# Antibody Fv variants against a DUF6504 domain-containing protein

The target is a DUF6504 domain-containing protein from Bacillota.

Target sequence: MSRILNRPVDVTTGPDGRPAAFRFAGGRERVCAVLDTWMETGRWWEQEPELIAYRVETESGGVFELNFIPREQRWLLYKAYD

Starting Fv, with heavy (HC) and light (LC) chains each numbered sequentially: VH: DVQLQESGPSLVKPSQTLSLTCSVTGDSVSRGLWSWIRKFPGNRLEYMGYVDHDGDIGYNPSLKSRISITRDTSKNQYYLDLNSVTTEDTATYYCANLIYFYWGQGTLVTVSA VL: DIVLTQSPATLSVTPGNSVSLSCRASQSVEENLHWYQQKSHESPRLLIKYAKDLSSGIPSRFSGSGSGTDFTLSINSVETEDFGMYFCQQSYDENYTFGGGTKLEIK

This is the structural model for those sequences.
């Protein structure tokens, strides 16, 4: 089962810009794997996607989707599985 | 750039199923969050539910399993079915993408004997 | 369900004056509160997202503030095209809800 959250979230990124940690349910979630990533078409004249999505697994065993919106420099915790 | 357009009957009889189509251009229904919202006479807005990029669905509990939202990625459309309608289901129905806040023009559906 | 209560129901204003519209949530929605304008026979138009972020193409006389349960939409120096209905909407819970609206009308 999953829940749509789509809430602003602070994300700690690794050297490659991929998500490494974020907060959920009052605790810190540490990413242990990026299971999938994709981009949605953005403003091609600005050479930026509208968002970059990451499906991640955390050390606690959770699966989440995080969206990064480059134009806004904003991370959203989009979806929690389970 | 992105356009959403509702289509379907404007008049439905009580007890029948209300069926609407949202046709999307400029974006793919295989991505994002695709919703139905309705506005009753008197300007009350009600969120009805969604289908998202994984095909997951969520419905407003007030619609008590009367609702079904589906999509067809090959036609770039998604759909609303609302079963067992009554006159209280008379409203303007909107499709919307709530990641990017795109709304269709809305279609008035009247439920009347 | 998260109830959004908008006040006042109707707000009469002379063009050029400034106004504030209130939206109160029955529980915290953090910053997951959005403001729309809707004129007769039109679709809702997003003004403010996530409490205070001005949507693209919206005039800077619109601004949003608040977090948690109490939110305000401010319109500095109201113009004649601003008259119409205003709705707040929460996206904190996936069962999204809308406020009952505030009608902004000419005094």
């Amino acid at each position: 089962m999953s829940r749509i959250l789509n809430r602003p979230v602070d994300v700690t990124t690794g050297p490659d810009g991929r998500p490494a940690a974020f907060r959920f349910a009052g605790g810190r979630e540490r990413v242990c794997a990026v299971l999938d990533t994709w981009m949605e078409t953005g403003r091609w004249w600005e050479q930026e996607p509208e968002l970059i999505a990451y499906r991640v697994e955390t050390e606690s065993g959770g699966v989440f989707e995080l969206n990064f919106i480059p134009r806004e420099q904003r991370w959203l915790l989009y979806k929690a599985y389970d | 750039d992105v356009q959403l357009q509702e289509s379907g009957p404007s008049l439905v009889k009580p007890s029948q199923t209300l069926s609407l189509t949202c046709s999307v251009t400029g974006d793919s229904v295989s991505r994002g969050l695709w919703s139905w919202i309705r506005k009753f006479p008197g300007n009350r807005l009600e969120y009805m539910g969604y289908v998202d990029h994984d095909g997951d669905i969520g419905y407003n509990p007030s619609l008590k399993s009367r609702i079904s939202i589906t999509r067809d990625t090959s036609k770039n459309q998604y759909y609303l079915d609302l079963n067992s309608v009554t006159t209280e289901d008379t409203a303007t129905y909107y499709c919307a993408n709530l990641i990017y806040f795109y709304w269709g023009q809305g279609t008035l559906v009247t439920v009347s004997a | 369900d998260i109830v959004l209560t908008q006040s006042p129901a109707t707000l009469s204003v002379t063009p050029g004056n400034s106004v504030s519209l209130s939206c109160r949530a029955s529980q915290s929605v953090e910053e997951n509160l959005h403001w729309y304008q809707q004129k007769s026979h039109e679709s809702p138009r997003l003004l403010i997202k996530y409490a205070k972020d001005l949507s693209s193409g919206i005039p800077s006389r619109f601004s949003g503030s608040g977090s948690g349960t109490d939110f305000t939409l401010s319109i500095n120096s109201v113009e004649t095209e601003d008259f119409g209905m205003y709705f707040c909407q929460q996206s904190y819970d996936e069962n999204y809800t809308f406020g009952g609206g505030t009608k902004l009308e000419i005094k």

All structures and binding outcomes here come from computed models of the interface, not from measurement.

Trial 1. HC S30E is combined with LC D53T/S91D/D93E. LC Asp53 in CDR-L2 forms a salt bridge with target Arg74 and LC Ser91 grazes target Leu5, while the other two positions make no stable contact. The set is predicted to destabilize the complex, and the starting design remains the parent. No reliable binding pose emerges. Losing the charge that pairs with Arg74 may contribute, but no swap is isolated.

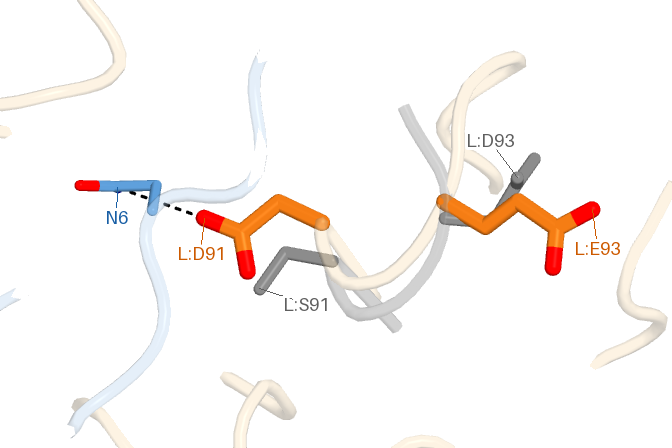
LC S91D/D93E near target Asn6, with old side chains in gray, new ones in orange and target residues in blue. Throughout, dashed lines are the polar contacts of just the one model drawn; some don't hold up in repeat predictions, and the text doesn't count them.

Trial 2. HC G32Y adds an aromatic ring in CDR-H1, where the glycine backbone hydrogen-bonds to target Glu40. Predicted affinity is essentially unchanged, and the parent stays. The tyrosine lies against target Glu40 and Leu51, and its backbone bonds to target Tyr78. HC Arg31 gains a salt bridge with Glu40, and HC Ile99 and LC Tyr50 reach target Asn6. However, HC His53 leaves target Trp38, so gains and losses may cancel.

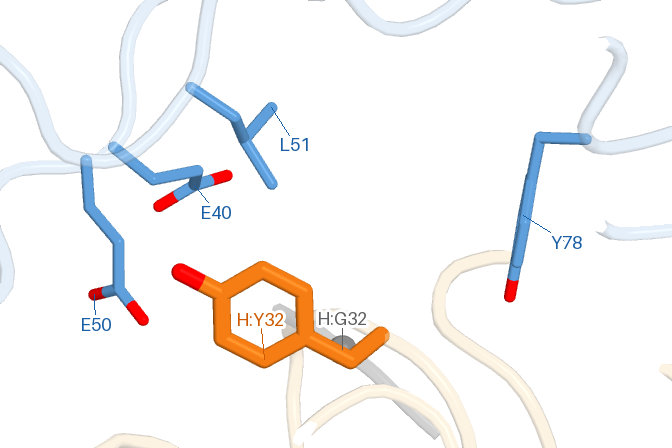
HC G32Y with target Glu40, Glu50, Leu51 and Tyr78.

Trial 3. HC D56F/Y100I accompanies LC Y50H. HC Asp56 bonds to target Ser2 and pairs with Lys79, HC Tyr100 bonds to target Glu40 and rests on Glu50, and LC Tyr50 covers target Pro8 and Leu76. The calculation disfavors the variant, which is dropped. Its pose is uncertain. A bulky, nonpolar phenylalanine may suit the Ser2 and Lys79 site poorly, although the other swaps could also be responsible.

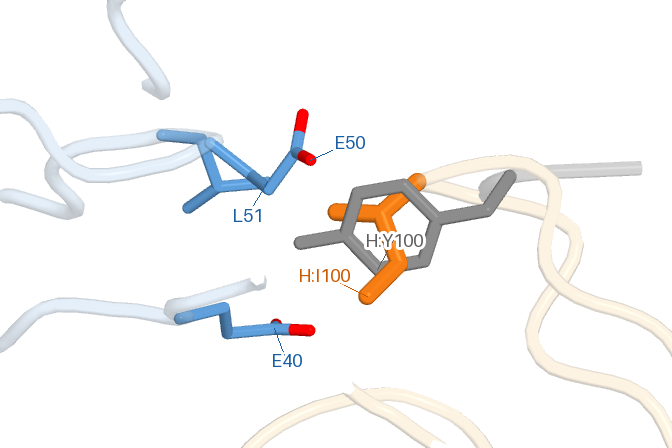
HC Y100I with target Glu40, Glu50 and Leu51.

Trial 4. LC S56G removes a CDR-L2 side chain that has no lasting target contact. The variant performs on a par with the parent in silico and is not kept. Glycine likewise touches nothing consistently, suggesting a peripheral position. LC Tyr50 gains a hydrogen bond to the target Asn6 backbone without evident benefit.

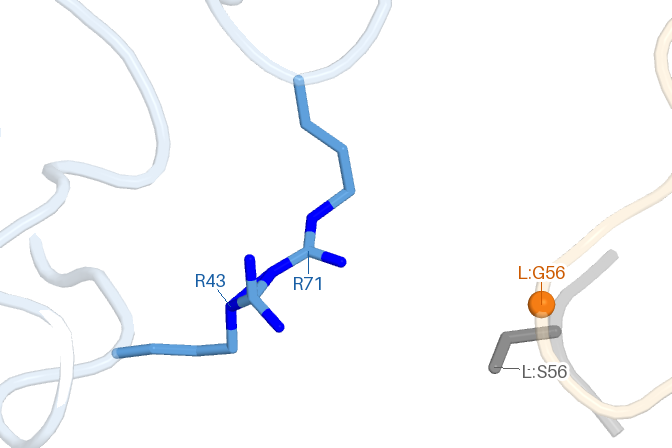
LC S56G with target Arg43 and Arg71.

Trial 5. HC Y100A shortens the CDR-H3 residue that bonds to target Glu40 and rests on Glu50. Predicted affinity is higher, and this variant becomes the parent. Alanine makes no stable contact, while HC Ile99 settles against target Asn6 and LC Tyr50 bonds to the Asn6 backbone. The tyrosine appears dispensable here. The new contacts do not fully explain the gain, since both also arose in trial 2.

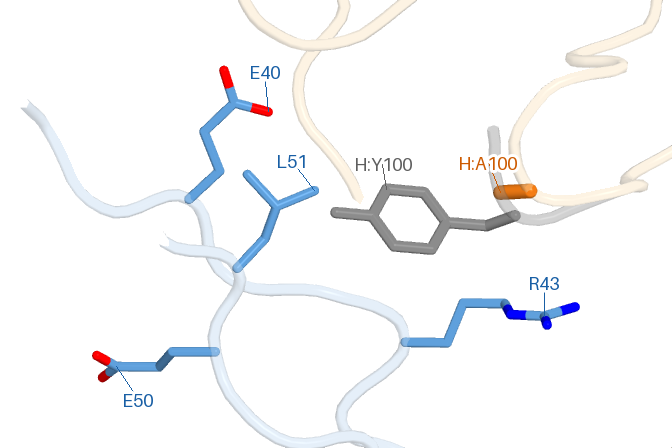
HC Y100A with target Glu40, Arg43, Glu50 and Leu51.

Trial 6. LC D93E lengthens a CDR-L3 acid that has no consistent partner on the target. It underperforms in silico and is set aside. Glutamate finds no partner either, and LC Tyr50 loses its bond to the target Asn6 backbone. An indirect effect is possible, but that bond brought no benefit in trial 4, so the cause is unclear.

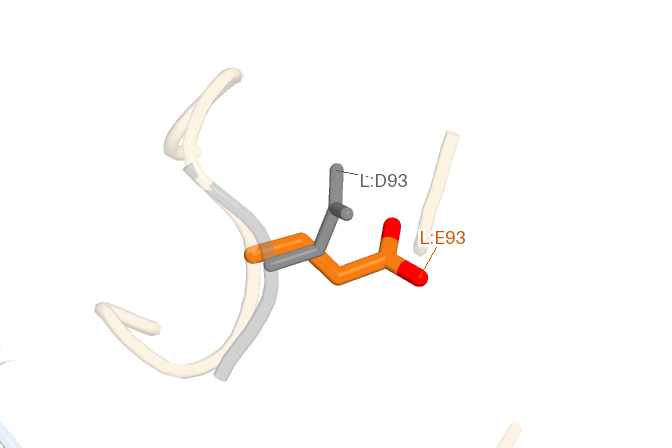
LC D93E, with no target residue close enough to be drawn.

Trial 7. HC R31K/D56F is paired with LC E31D/S56A. HC Arg31 lies against target Glu40, and HC Asp56 engages target Ser2 and Lys79. LC Glu31 only brushes target Pro8, and LC Ser56 has no stable contact. Predicted affinity is lower, so the parent is retained. The model cannot place the variant with confidence. D56F recurs from trial 3, which casts suspicion on the phenylalanine without isolating it.

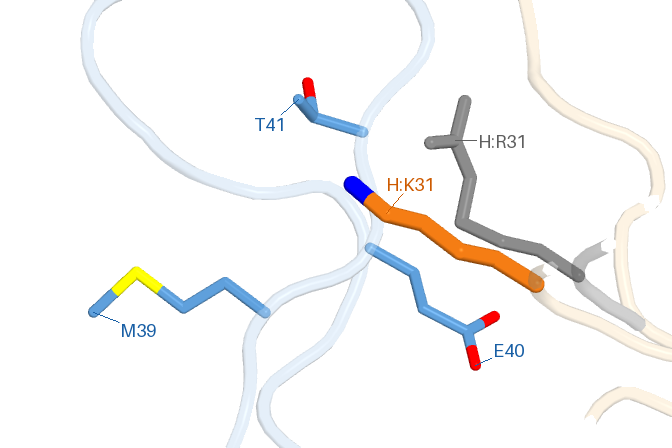
HC R31K with target Met39, Glu40 and Thr41.

Trial 8. HC D54W replaces a CDR-H2 aspartate that forms salt bridges with target Arg55 and Lys79 and bonds to Tyr81, while sitting near the like-charged Glu65. This single swap is predicted to destabilize the complex severely and is discarded. No dependable pose remains. A small carboxylate probably suits these basic and polar residues on the target's strands, whereas tryptophan removes the charge and adds bulk.

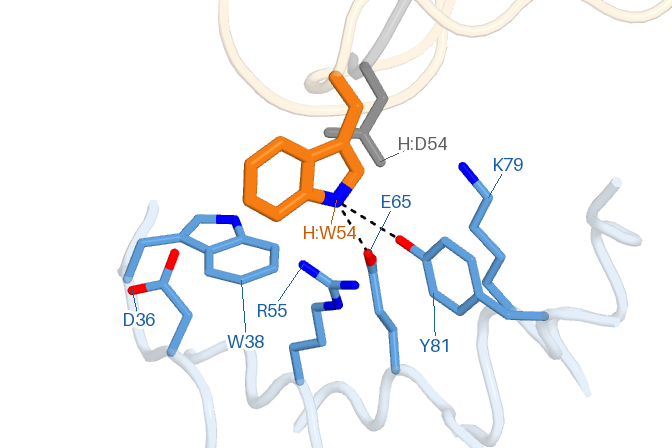
HC D54W with target Asp36, Trp38, Arg55, Glu65, Lys79 and Tyr81.

Trial 9. In LC E31L/S56K/Y92K/E94R, Glu31 starts out grazing target Pro8, and Ser56 has no regular partner. Tyr92 lies along target Arg7 and bonds to it through its own backbone, and Glu94 bonds to the target Ile4 backbone. The set is disfavored by the calculation and goes no further. Its pose is unresolved. Every swap makes the LC more positive, so repulsion near target Arg3 and Arg7 is a plausible cause.

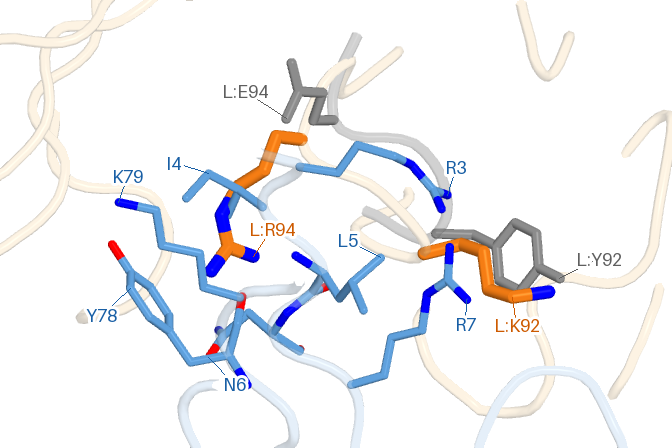
LC Y92K/E94R superimposed on the parent's pose, with target Arg3 through Arg7, Tyr78 and Lys79.

Trial 10. LC N32S/S91D/Y96R alters CDR-L1 and CDR-L3. Asn32 rests on target Arg7, while Ser91 and Tyr96 only skim target Leu5 and Ile4, respectively. The combination is predicted to stabilize the complex and becomes the parent. LC Ser32 now bonds to the target Asn6 backbone, which LC Tyr50 releases. LC Asp91 lies against Asn6 and hydrogen-bonds to it, including backbone to backbone. LC Arg96 bonds to the backbone of target Ile4 and Leu5, and HC Asp52 bonds to target Tyr78. The gain probably comes from satisfying exposed polar groups where the target's first strand turns into a loop, and the credit belongs to the set.

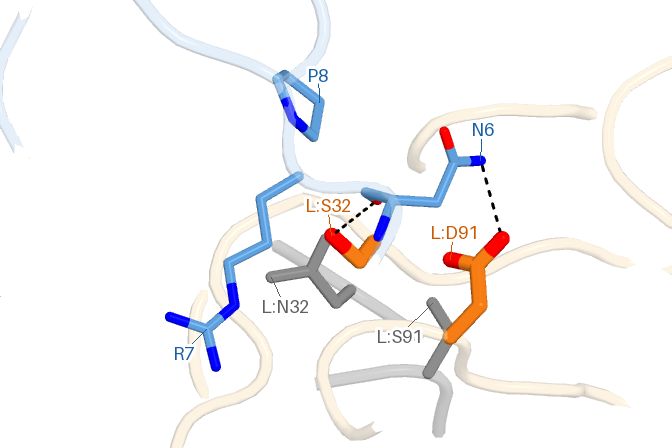
LC N32S/S91D with target Asn6, Arg7 and Pro8.

Trial 11. HC D52V joins LC Y50F/D93N/E94D. HC Asp52 bonds to target Tyr78 and pairs with Lys79. LC Tyr50 has a hydrogen bond to target Asn6 and covers Pro8, Arg74 and Leu76. LC Asp93 grazes target Ile4 and Leu5, and LC Glu94 bonds to the Ile4 backbone. Predicted affinity is much lower, and the parent stands. No credible pose is found. Valine can replace neither interaction of HC Asp52, making it a likely but unproven contributor.

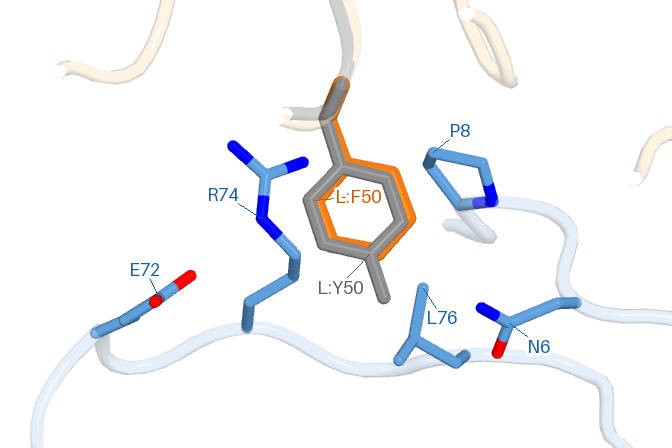
LC Y50F with target Asn6, Pro8, Glu72, Arg74 and Leu76.

Trial 12. HC Y102W is combined with LC S32N/Y50N. HC Tyr102 lightly touches target Glu50, LC Ser32 bonds to the target Asn6 backbone, and LC Tyr50 spans target Asn6, Pro8, Arg74 and Leu76. The variant underperforms by a wide margin in silico and is rejected. Its placement is uncertain. The two LC swaps may weaken the hold on the Asn6 loop, with asparagine too short to cover Pro8 and Leu76, but the tryptophan could also matter.

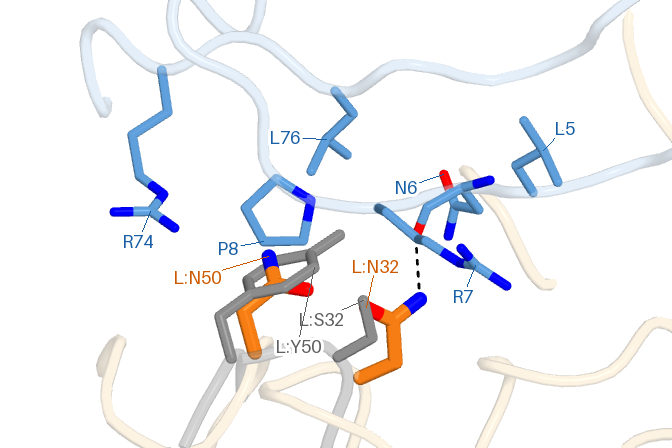
LC S32N/Y50N with target Leu5, Asn6, Arg7, Pro8, Arg74 and Leu76.

Trial 13. HC D56T accompanies LC Y50Q/E94T. HC Asp56 engages target Ser2 and Lys79, LC Tyr50 bonds to target Asn6 and covers Pro8, Arg74 and Leu76, and LC Glu94 bonds to the target Ile4 backbone. The calculation shows no clear preference, so the parent is kept. HC Thr56 hydrogen-bonds to Lys79, and LC Gln50 preserves the packing without the Asn6 bond. LC Thr94 keeps the backbone bond and rests on Ile4, while LC Asp93 gains a salt bridge with target Arg7. Neutral polar residues apparently suffice here when they maintain similar contacts.

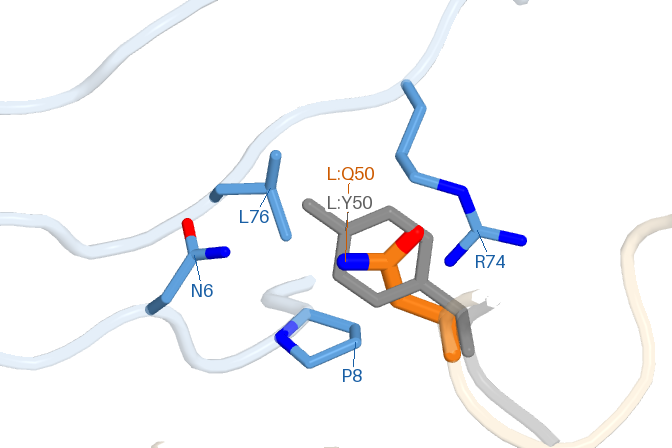
LC Y50Q with target Asn6, Pro8, Arg74 and Leu76.

Trial 14. HC A100Y restores the original tyrosine where alanine just reaches target Glu50. Predicted affinity is about the same, and the parent keeps alanine. The hydrogen bond to target Glu40 returns, but HC Ile99 loses contact with target Asn6, perhaps an even trade. Set beside trial 5, this suggests that the preference at HC position 100 depends on the rest of the binder.

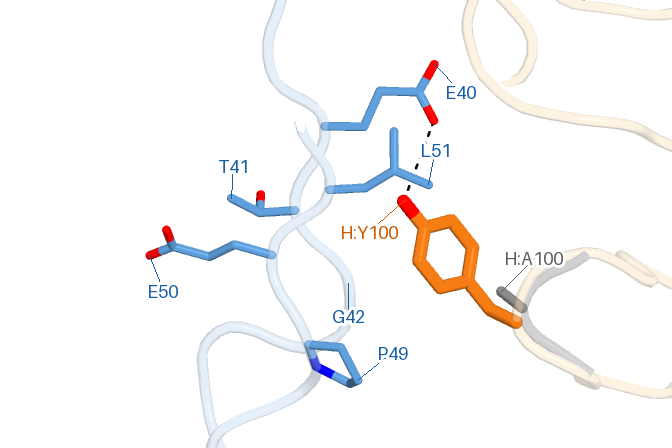
HC A100Y with target Glu40, Thr41, Gly42, Pro49, Glu50 and Leu51.

Trial 15. HC R31H/W34R/A100Y is paired with LC D93E. HC Arg31 rests on target Glu40, HC Trp34 has no stable target contact, HC Ala100 skims target Glu50, and LC Asp93 grazes target Ile4 and Leu5. The set outperforms the parent in silico and replaces it. HC His31 still lies against Glu40, and HC Tyr100 bonds to Glu40 while covering target Glu50 and Leu51. HC Arg34 has no steady contact, and LC Glu93 remains marginal. Better seating of the tyrosine may help, but A100Y alone was neutral and D93E alone was disfavored in an earlier parent. The gain therefore seems to depend on the CDR-H1 swaps or on the combination.

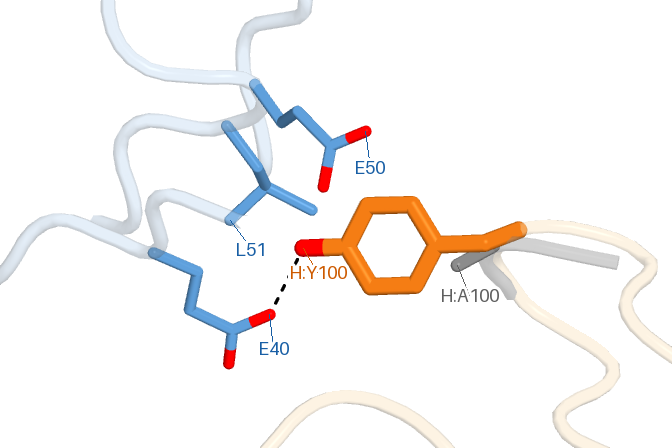
HC A100Y with target Glu40, Glu50 and Leu51.

Trial 16. HC D54Q joins LC Y92E/E94M. HC Asp54 pairs with target Arg55 and Lys79 and bonds to Tyr81, LC Tyr92 lies along and bonds to target Arg7, and LC Glu94 brushes target Ser2 through Leu5. The calculation strongly disfavors the variant, and the parent is retained. HC Gln54 only grazes target Arg55, Glu65 and Tyr81, and LC Met94 scarcely reaches Ile4. HC Leu33 and LC Arg96 lose their hold on Ile4, and HC Asp52 loses its bond to target Tyr78. New salt bridges from LC Glu92 and Glu30 to Arg7 do not compensate. Together with trial 8, this points to the lost HC Asp54 carboxylate as a likely cause.

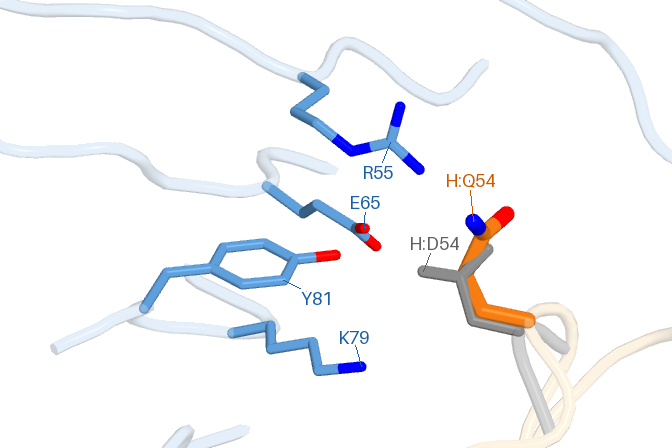
HC D54Q with target Arg55, Glu65, Lys79 and Tyr81.

The best design overall is that of trial 15, which differs from the start by HC R31H/W34R and LC N32S/S91D/D93E/Y96R. Its interface is modelled with confidence, and its predicted affinity is far higher than that of the starting design.

Final sequence: VH: DVQLQESGPSLVKPSQTLSLTCSVTGDSVSHGLRSWIRKFPGNRLEYMGYVDHDGDIGYNPSLKSRISITRDTSKNQYYLDLNSVTTEDTATYYCANLIYFYWGQGTLVTVSA VL: DIVLTQSPATLSVTPGNSVSLSCRASQSVEESLHWYQQKSHESPRLLIKYAKDLSSGIPSRFSGSGSGTDFTLSINSVETEDFGMYFCQQDYEENRTFGGGTKLEIK

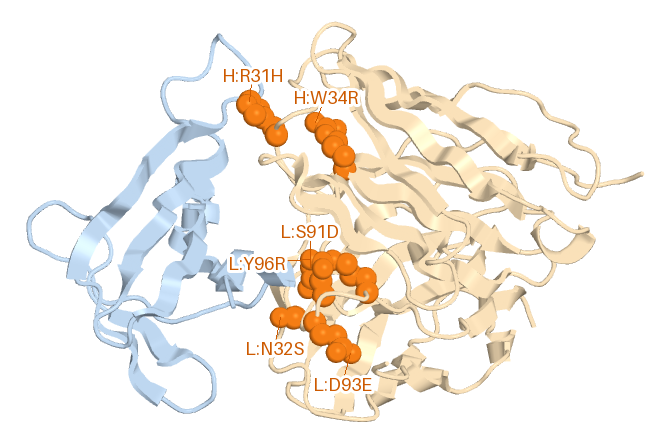
The final complex, with the target in pale blue, the binder in pale orange and side chains that differ from the start as orange spheres.

The predictions favor small acids in CDR-H2 facing target Arg55, Tyr78, Lys79 and Tyr81. The evidence is clearest for HC Asp54, with Asp52 alongside, while HC position 56 can also be threonine. HC His53 and Ile99 supply packing on target Tyr78. Along target Ile4 to Asn6, the models favor polar groups that bond to the backbone, provided jointly by LC Ser32, Asp91 and Arg96, with HC Leu33 and Tyr50 covering Ile4.

LC position 50 appears to need enough reach to cover target Pro8 and Leu76, as tyrosine and glutamine do. Nearby, LC Lys49 and Asp53 complement target Glu72 and Arg74, and LC Tyr92 lies along target Arg7. HC His31, Tyr100 and Tyr102 meet target Glu40 and Glu50, although the value of Tyr100 varies with context. The calculations argue against bulky or uncharged replacements for HC Asp54. Less certainly, since these came only in combinations, they argue against nonpolar residues at HC positions 52 and 56 and against added positive charge at LC positions 92 and 94.